# Mutating a minibinder against bacterial acetylglutamate kinase

Target, acetylglutamate kinase: MIDFSTSAENRREITRTRTRGEHAPRRVLVKYGGNAMVDQELVEDVLAGIAAQHNAGLQLVLVHGGGPYIKKLLDALGLESEFVGGHRRTDARTIRYIGMVLSGQVNGDIVGRLNRLGAKAVGLSGRDAALATVQPRRHMDSAGEEFDLGFVGDIEQVNPRLVEDLLAGGYLPVVAPISIGPGGKDYNVNADMFAGHLAAALSADEYLVLTDVDGLRRDREDPDTLIPALSRGEAEELLGTVIAGGMIPKVQSCLIAVKRGVGMARIVNGTRPGSLAAALNGEPGGTVIKGE

Starting binder, 88 residues: MTLEEALYEAFVLAGFDKETAEEAAKRTIEIYDEKYKDMPNKAKGLMKAFDEVVAELYEKYPDLLDDLGNLSEAGLDQFDEILKKVNS

This is the structural model for those sequences.
Amino acid sequence: MIDFSTSAENRREITRTRTRGEHAPRRVLVKYGGNAMVDQELVEDVLAGIAAQHNAGLQLVLVHGGGPYIKKLLDALGLESEFVGGHRRTDARTIRYIGMVLSGQVNGDIVGRLNRLGAKAVGLSGRDAALATVQPRRHMDSAGEEFDLGFVGDIEQVNPRLVEDLLAGGYLPVVAPISIGPGGKDYNVNADMFAGHLAAALSADEYLVLTDVDGLRRDREDPDTLIPALSRGEAEELLGTVIAGGMIPKVQSCLIAVKRGVGMARIVNGTRPGSLAAALNGEPGGTVIKGE
Amino acid sequence: MTLEEALYEAFVLAGFDKETAEEAAKRTIEIYDEKYKDMPNKAKGLMKAFDEVVAELYEKYPDLLDDLGNLSEAGLDQFDEILKKVNS
């Protein structure tokens, strides 16, 4: 018998964890999307805010999408989009081009800009060190018929080790959502859902989603109906009614994060200059979603 | 509770404004009537018409679909209820 290892004194000390203890740097994951990725003045504003906070010691992880860039390449190649029950199907050729755009073009541009701003940005994807594995997304109609959507997946598991090591080394990980599916094949993943799962796996203190809007509105056409805060239960009740369209996966990603212990999720207008910097400084704005 | 009204509601739930949703609902019926109404499986024919309209919306309003090019889940759930009624 080990002397103190089985005593109540030893159990008390052994059960405490120090992995993200009270002195750990604040950790924020940002989902970068919307027109803030395509308008060059907005790109500069967002990335300057991220670089400044990273250089000041904040642990930042940046996840991006790239839908407009994907569409531009597919259009230029004459590749037609196929839809099955309202879902876009991604074949083997299309996933390769999506991978080139997300992991090469978009990721590389963001990394290069951040490093010119003095950051230590590192580009990676869900493939790197098997950071993210997925199962193929399946669509089932009301008659029970299942449609194969190709190389589109839903997150099955996130292994955050590589990102944690990069953060510990003072790097700024910039993560594309291409992930690993069956057979080791590349799968596209909704970038909001990817970001929410990664924020949870990293035990981030905050998860920020950049959007084209000031936040959630009870009436989409009335800015005076902006909702400043929602509990988890309130946000779940509004899915599919007040929360519609492309905002659904954004709110779902926030819910995943806060359900798994991320302290706060926030929807932020990335198209307002300075709004991300304000949010990173803890200033009020957007729509906050809390777990409690 | 006409088919056009049900399709309109699906597009509104998908996040489109009222004018666009009205046009998309009408367009779905036009394509169905023109190309797919004689298919033995009526729900499948309606789905093909719907998918053609979704492709048109993707080209015109890509920002209103998600990163994967999908309509929102609420709109798709409403459309799935339409398909159930067409089959019954």
């Amino acid at each position: 018998m080990i002397d103190f290892s089985t005593s109540a004194e030893n159990r008390r000390e052994i059960t405490r964890t120090r992995t993200r203890g009270e002195h750990a740097p604040r950790r924020v994951l940002v989902k970068y999307g919307g027109n803030a990725m395509v308008d060059q003045e907005l790109v500069e504003d967002v990335l300057a805010g991220i670089a400044a906070q990273h250089n000041a010691g904040l642990q930042l992880v940046l996840v991006h999408g790239g839908g407009p860039y994907i569409k531009k390449l597919l259009d230029a190649l004459g590749l037609e989009s196929e839809f099955v029950g309202g879902h876009r199907r991604t074949d083997a050729r299309t996933i390769r081009y999506i991978g080139m755009v997300l992991s090469g073009q978009v990721n590389g541009d963001i990394v290069g800009r951040l490093n010119r701003l003095g950051a230590k940005a590192v580009g990676l994807s869900g493939r790197d060190a098997a950071l993210a594995t997925v199962q193929p997304r399946r669509h089932m109609d009301s008659a029970g018929e299942e449609f194969d959507l190709g190389f589109v997946g839903d997150i099955e598991q996130v292994n955050p080790r590589l990102v944690e090591d990069l953060l510990a080394g003072g790097y700024l990980p910039v993560v594309a959502p291409i992930s690993i599916g069956p057979g080791g094949k590349d799968y596209n993943v909704n970038a909001d859902m990817f970001a929410g799962h990664l924020a949870a796996a990293l035990s981030a203190d905050e998860y920020l989603v950049l959007t084209d809007v000031d936040g959630l509105r009870r009436d989409r056409e009335d800015p005076d109906t902006l909702i400043p805060a929602l509990s988890r239960g309130e946000a779940e009740e509004l899915l599919g009614t007040v929360i519609a369209g492309g905002m659904i996966p954004k709110v779902q990603s926030c819910l995943i994060a806060v359900k798994r212990g991320v302290g706060m999720a926030r929807i932020v207008n990335g198209t307002r200059p300075g709004s991300l910097a304000a949010a990173l400084n803890g200033e009020p704005g957007g729509t906050v979603i809390k777990g409690e | 509770m006409t088919l056009e009204e049900a399709l309109y509601e699906a597009f509104v739930l998908a996040g489109f404004d009222k004018e666009t949703a009205e046009e998309a609902a009408k367009r779905t019926i036009e394509i169905y009537d023109e190309k797919y109404k004689d298919m033995p499986n009526k729900a499948k024919g309606l789905m093909k018409a719907f998918d053609e309209v979704v492709a048109e919306l993707y080209e015109k309003y890509p920002d209103l679909l998600d990163d994967l090019g999908n309509l929102s889940e609420a709109g798709l759930d409403q459309f799935d209820e339409i398909l159930k009624k067409v089959n019954s």

The site is made mostly of target loops. One runs from Phe83 to Arg88, offering an aromatic ring and the accessible backbone of Gly85 and Gly86. The binder's third helix lies against it, and the following binder loop sets Leu68 on a patch formed by target Val152, Asn188, Val189 and Asn190.

All structures and binding effects described here are computed rather than measured. Mutations are always in the binder, and each variant is compared with the current lead, initially the starting design.

## 1. Positions 73, 83 and 84

With proline in place of Glu73, lysine in place of Leu83 and aspartate in place of Lys84, predicted affinity is essentially neither gained nor lost. Pro73 trades a hydrogen bond to target Gln252 for contact with target Ile248. Lys83 forms a salt bridge with target Asp141, and Asp84 hydrogen-bonds to target Ser142. These fourth-helix contacts bring no net benefit, so the starting design stays.

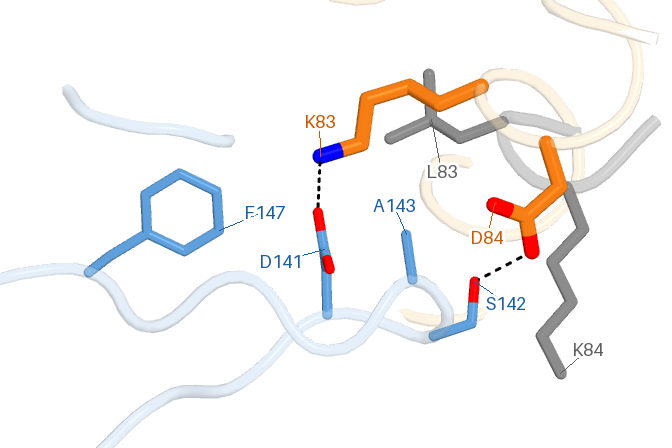
Lysine in place of Leu83 and aspartate in place of Lys84 near target Asp141 and Ser142, with old side chains gray, new ones orange and target residues blue. Each close-up shows one of several predicted models, with close polar atoms joined by dashes; the text counts only contacts that most of the models share.

## 2. Positions 43, 70 and 73

Here asparagine in place of Ala43, glutamine in place of Asn70 and alanine in place of Glu73 raise predicted binding. Gln70 exchanges a hydrogen bond to the target's Arg88 backbone for bonds to target His87 and Arg137. Neither Asn43 nor Ala73 makes lasting contact. Nearby, binder Asp66 bonds to target Asn190, and binder Leu71 pairs backbones with target Gly86. The gain may come from this rearranged loop network, though no mutation is isolated. This variant becomes the current lead.

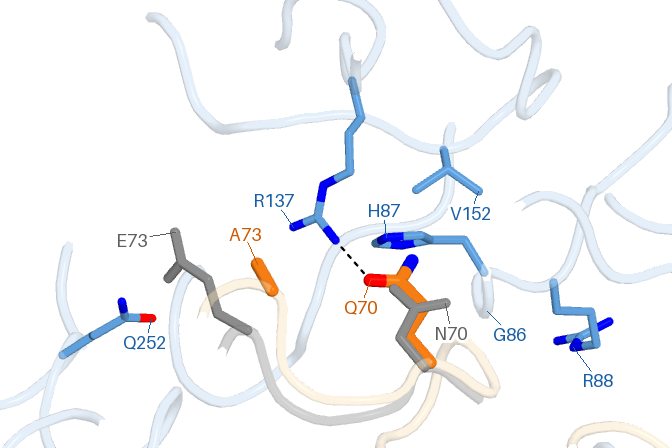
Glutamine in place of Asn70 and alanine in place of Glu73, with target His87, Arg137 and Gln252.

## 3. Positions 58, 67 and 80

In the model, methionine in place of Tyr58, asparagine in place of Asp67 and threonine in place of Asp80 appear to compromise binding severely. The binder can no longer be placed reliably, so there are no new contacts to read. Tyr58 rests against target Lys71, Ser81 and Phe83 in the current lead, while both aspartates only graze the target, making the lost ring a plausible cause. The variant is dropped.

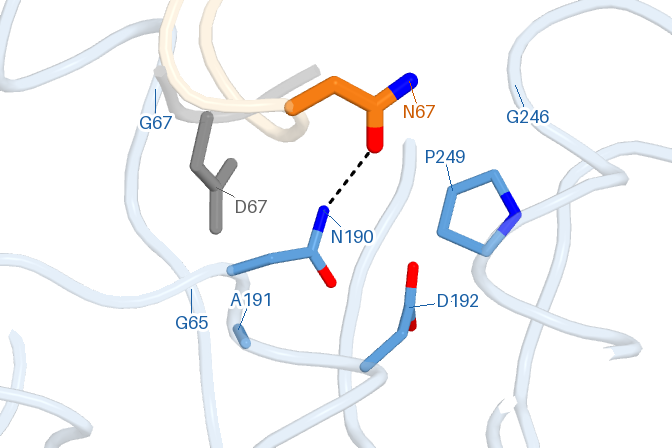
Asparagine in place of Asp67, near target Gly65, Asn190 and Ala191.

## 4. Positions 14, 68 and 76

With glutamate in place of Ala14, isoleucine in place of Leu68 and glutamate in place of Leu76, computed affinity is about unchanged. Ile68 covers the same target patch as leucine, suggesting that a similar aliphatic side chain serves there. Glu76 moves from target His87 to His139, and position 14 remains peripheral. The current lead stands.

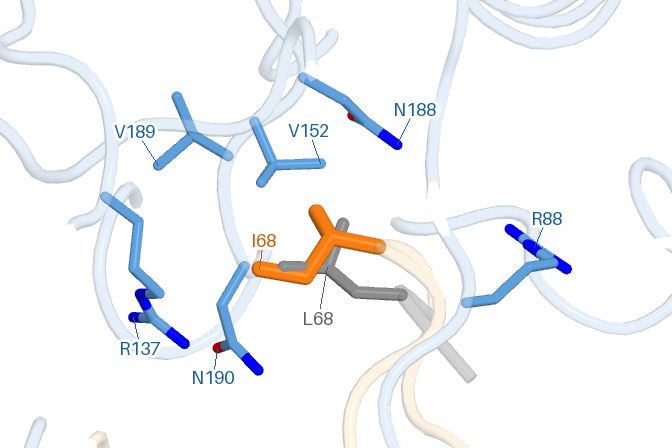
Isoleucine in place of Leu68, with target Val152, Asn188, Val189 and Asn190.

## 5. Positions 43, 68 and 70

Here alanine in place of Asn43 and asparagine in place of both Leu68 and Gln70 lower modelled binding. Asn68 hydrogen-bonds to target Arg88 and Asn188 but gives up leucine's packing, which polar bonds probably cannot replace. Asn70 returns to the target's Arg88 backbone, leaving His87 and Arg137, while Ala43 hardly reaches the target. Nothing is carried forward.

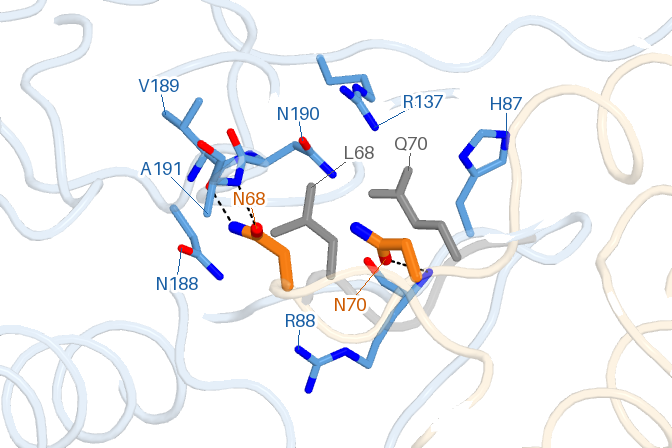
Asparagine in place of Leu68 and Gln70, with target His87, Arg88 and Asn188.

## 6. Positions 55, 58 and 84

By prediction, methionine in place of Ala55, aspartate in place of Tyr58 and leucine in place of Lys84 appear to weaken binding. Met55 still meets target Phe83, and Leu84 makes no lasting contact. Asp58 forms a salt bridge with target Lys71, but binder Glu59 loses its own, and tyrosine's packing disappears. Relocating a charge pair seems poor compensation for an aromatic surface. The current lead is kept.

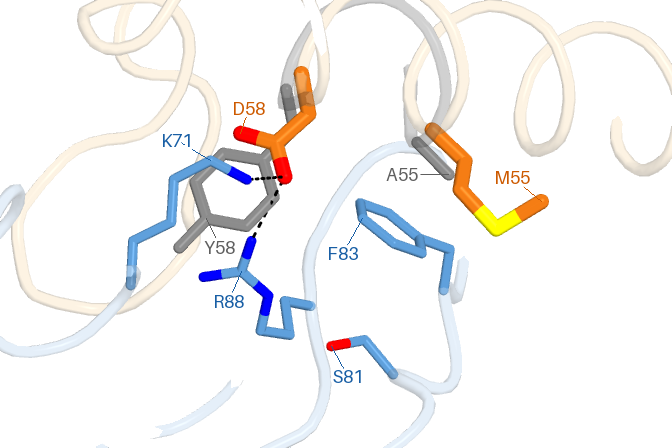
Methionine in place of Ala55 and aspartate in place of Tyr58, beside target Lys71 and Phe83.

## 7. Positions 65, 70 and 71

As a result of phenylalanine in place of both Leu65 and Leu71, and asparagine in place of Gln70, predicted affinity is gained. Phe65 reaches target Phe83, where leucine has no steady partner. Phe71 keeps the backbone bond to target Gly86 and also lies against it, as glycine's lack of a side chain allows. Asn70 touches target His87 and bonds to the Arg88 backbone. The added aromatic packing is a likely, though unisolated, explanation. This variant becomes the current lead.

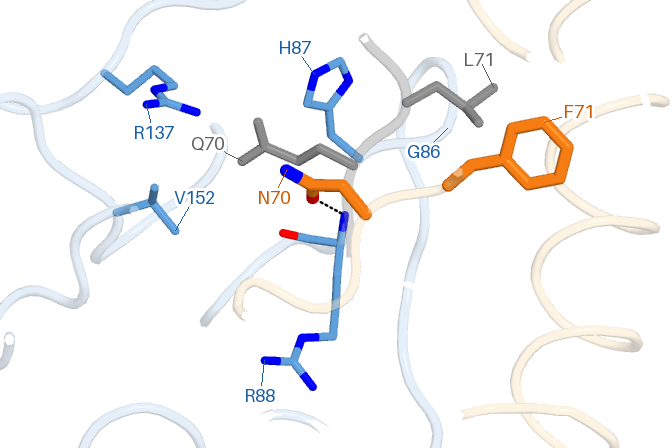
Asparagine in place of Gln70 and phenylalanine in place of Leu71, with target Gly86, His87 and Arg88.

## 8. Positions 66, 68 and 73

Here tyrosine in place of Asp66, glutamate in place of Leu68 and isoleucine in place of Ala73 lower computed binding. Glu68 leaves leucine's patch, perhaps because burying a charge is costly. Tyr66 finds target Gly67, Pro68 and Lys71, while Ile73 only skims the surface. The binder shifts, and its Asn70 and Phe71 lose their hydrogen bonds to the target loop. The variant is set aside.

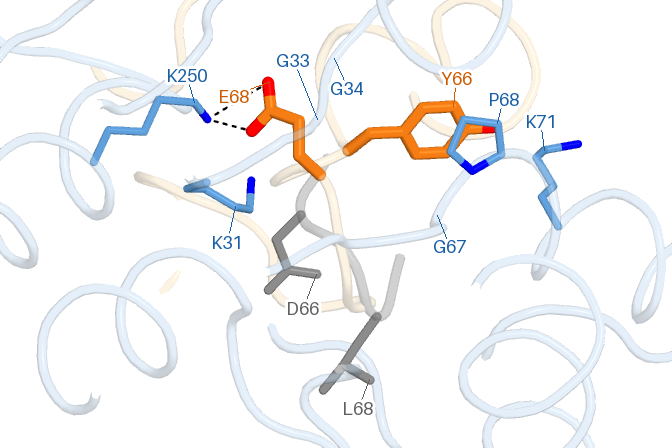
Tyrosine in place of Asp66 and glutamate in place of Leu68 near target Lys31, Pro68 and Lys71, with the old binder overlaid on the new pose.

## 9. Positions 50, 65 and 68

In the model, tryptophan in place of both Phe50 and Phe65, with alanine in place of Leu68, appears to compromise binding greatly. Trp65 still contacts target Phe83, and position 50 stays marginal. Ala68 makes a backbone bond to target Asn188 but seems too small to cover the patch. The binder again shifts and loses the bonds from its Asn70 and Phe71, to which the bulkier rings may contribute. The current lead remains.

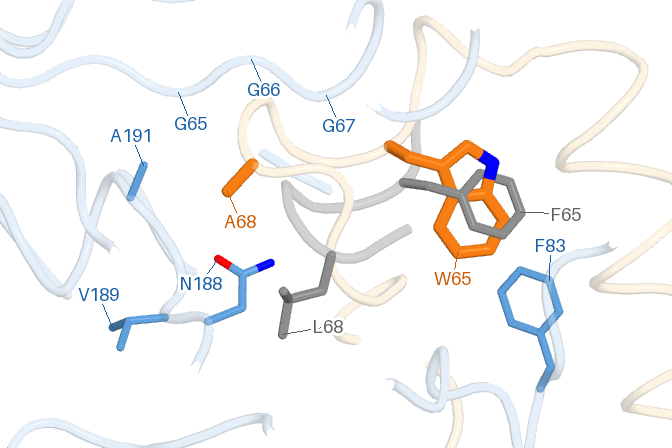
Tryptophan in place of Phe65 and alanine in place of Leu68 near target Phe83 and Asn188, with the old binder overlaid on the new pose.

## 10. Positions 47, 50 and 69

With valine in place of Met47, leucine in place of Phe50 and aspartate in place of Gly69, predicted affinity falls. Val47 touches target Phe147 instead of Gly85, and Leu50 has no steady partner. Asp69 gains a salt bridge to target Arg137 and a hydrogen bond to target Asn190, yet binder Leu68 and Asn70 lose their bonds to target Arg88. Glycine may permit a loop shape that aspartate disturbs. These mutations are not kept.

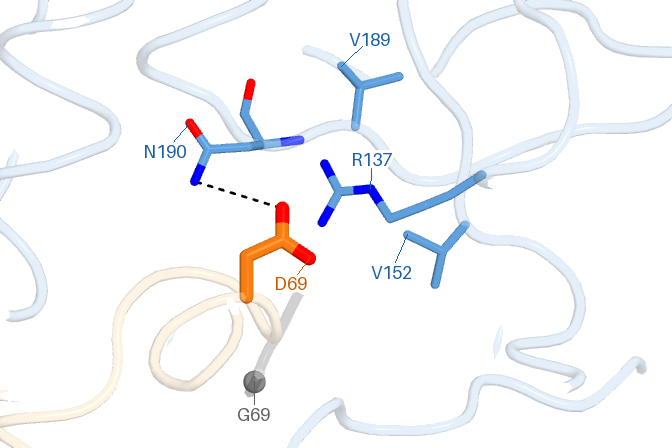
Aspartate in place of Gly69 near target Arg137 and Asn190, with the old binder overlaid on the new pose.

## 11. Positions 47, 54 and 66

Here valine in place of Met47 and glutamate in place of both Val54 and Asp66 sharply lower modelled binding. Val47 retains little contact with target Gly85. Glu54 puts a charge against target Phe83, where nonpolar valine probably fits better. Glu66 pairs with target Lys250 but approaches the like charges of target Asp192 and Asp212. Binder Phe71 also loses its backbone bond. The current lead is unchanged.

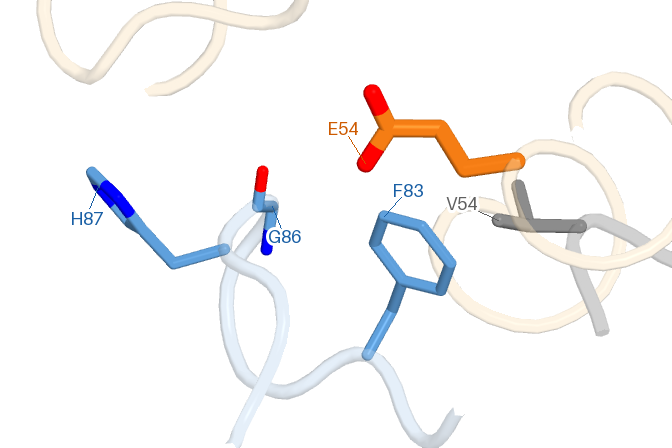
Glutamate in place of Val54, beside target Phe83, Gly86 and His87.

## 12. Positions 43, 51 and 68

By prediction, serine in place of Asn43 and tyrosine in place of both Asp51 and Leu68 appear to damage binding severely. No trustworthy complex emerges. In the current lead, Asp51 hydrogen-bonds to the backbone of target Gly85 and Gly86, a close fit that tyrosine is unlikely to reproduce. Tyrosine may also be too large for the Leu68 patch. The variant is discarded.

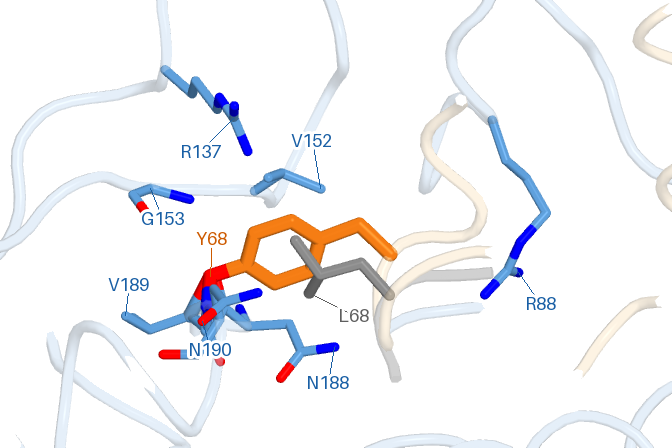
Tyrosine in place of Leu68, with target Arg88, Val152 and Asn188.

## 13. Positions 43, 70 and 73

As a result of glycine in place of Asn43, serine in place of Asn70 and glutamate in place of Ala73, computed affinity is gained. Ser70 hydrogen-bonds to target His87, and binder Gly69 takes over the bond to the target's Arg88 backbone, possibly because the smaller serine leaves room. Glu73 regains target Gln252, while Gly43 makes no lasting contact. Binder Ala74 and Leu76 also settle against target Gly240 and His87, respectively. All three mutations enter the current lead.

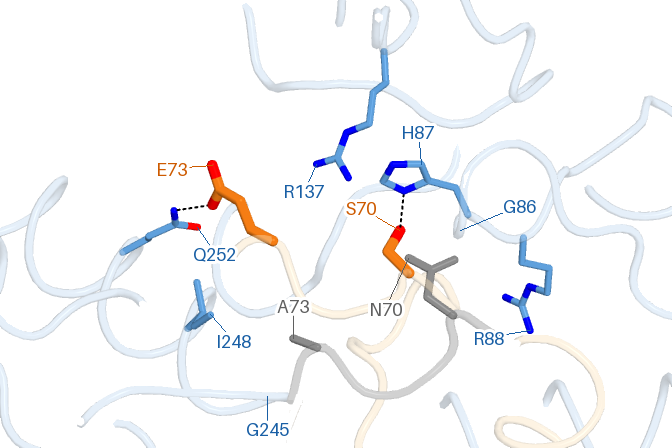
Serine in place of Asn70 and glutamate in place of Ala73, with target His87, Arg88 and Gln252.

## 14. Positions 43, 47 and 72

Here asparagine in place of Gly43, tyrosine in place of Met47 and leucine in place of Ser72 lower predicted binding. Asn43 and Tyr47 hydrogen-bond to target Ser142, and Leu72 rests on target Gly245. However, position 47 leaves target Gly85, binder Gly69 loses target Arg88, and binder Ala74 loses target Gly240. The new peripheral contacts apparently do not repay these losses, and the current lead holds.

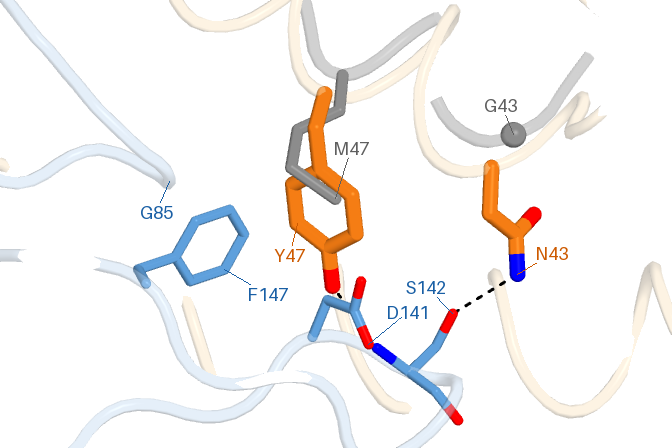
Asparagine in place of Gly43 and tyrosine in place of Met47, near target Gly85, Ser142 and Phe147.

## What the predictions favor

Variant 13 is the best overall, with far better predicted binding than the start. It differs from the start at Gly43, Phe65, Ser70 and Phe71.

Final binder: MTLEEALYEAFVLAGFDKETAEEAAKRTIEIYDEKYKDMPNKGKGLMKAFDEVVAELYEKYPDLFDDLGSFSEAGLDQFDEILKKVNS

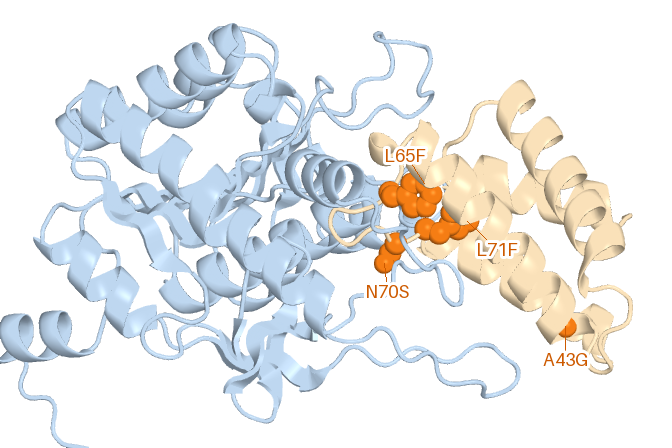
The final complex, with the target pale blue, the binder pale orange and side chains that differ from the start as orange spheres.

Because mutations come in groups, preferences at single positions are inferences. The predictions favor surrounding target Phe83 with nonpolar and aromatic side chains, supplied by binder Val54, Ala55, Tyr58 and Phe65. Beside them, the binder's compact Asp51 bonds to the backbone of target Gly85 and Gly86, and its Met47 covers target Gly85 and Phe147.

In the binder loop, they favor leucine or isoleucine at 68, glycine at 69, a small polar residue at 70 and phenylalanine at 71. Together these cover the patch around target Val189 and hydrogen-bond along target Gly86 to Arg88.

They disfavor polar, tiny or oversized side chains at binder position 68, a charge at 54, bulk at 51 and loss of the ring at 58. They also disfavor new salt bridges or edge contacts that come at the cost of the backbone bonds to the target loop.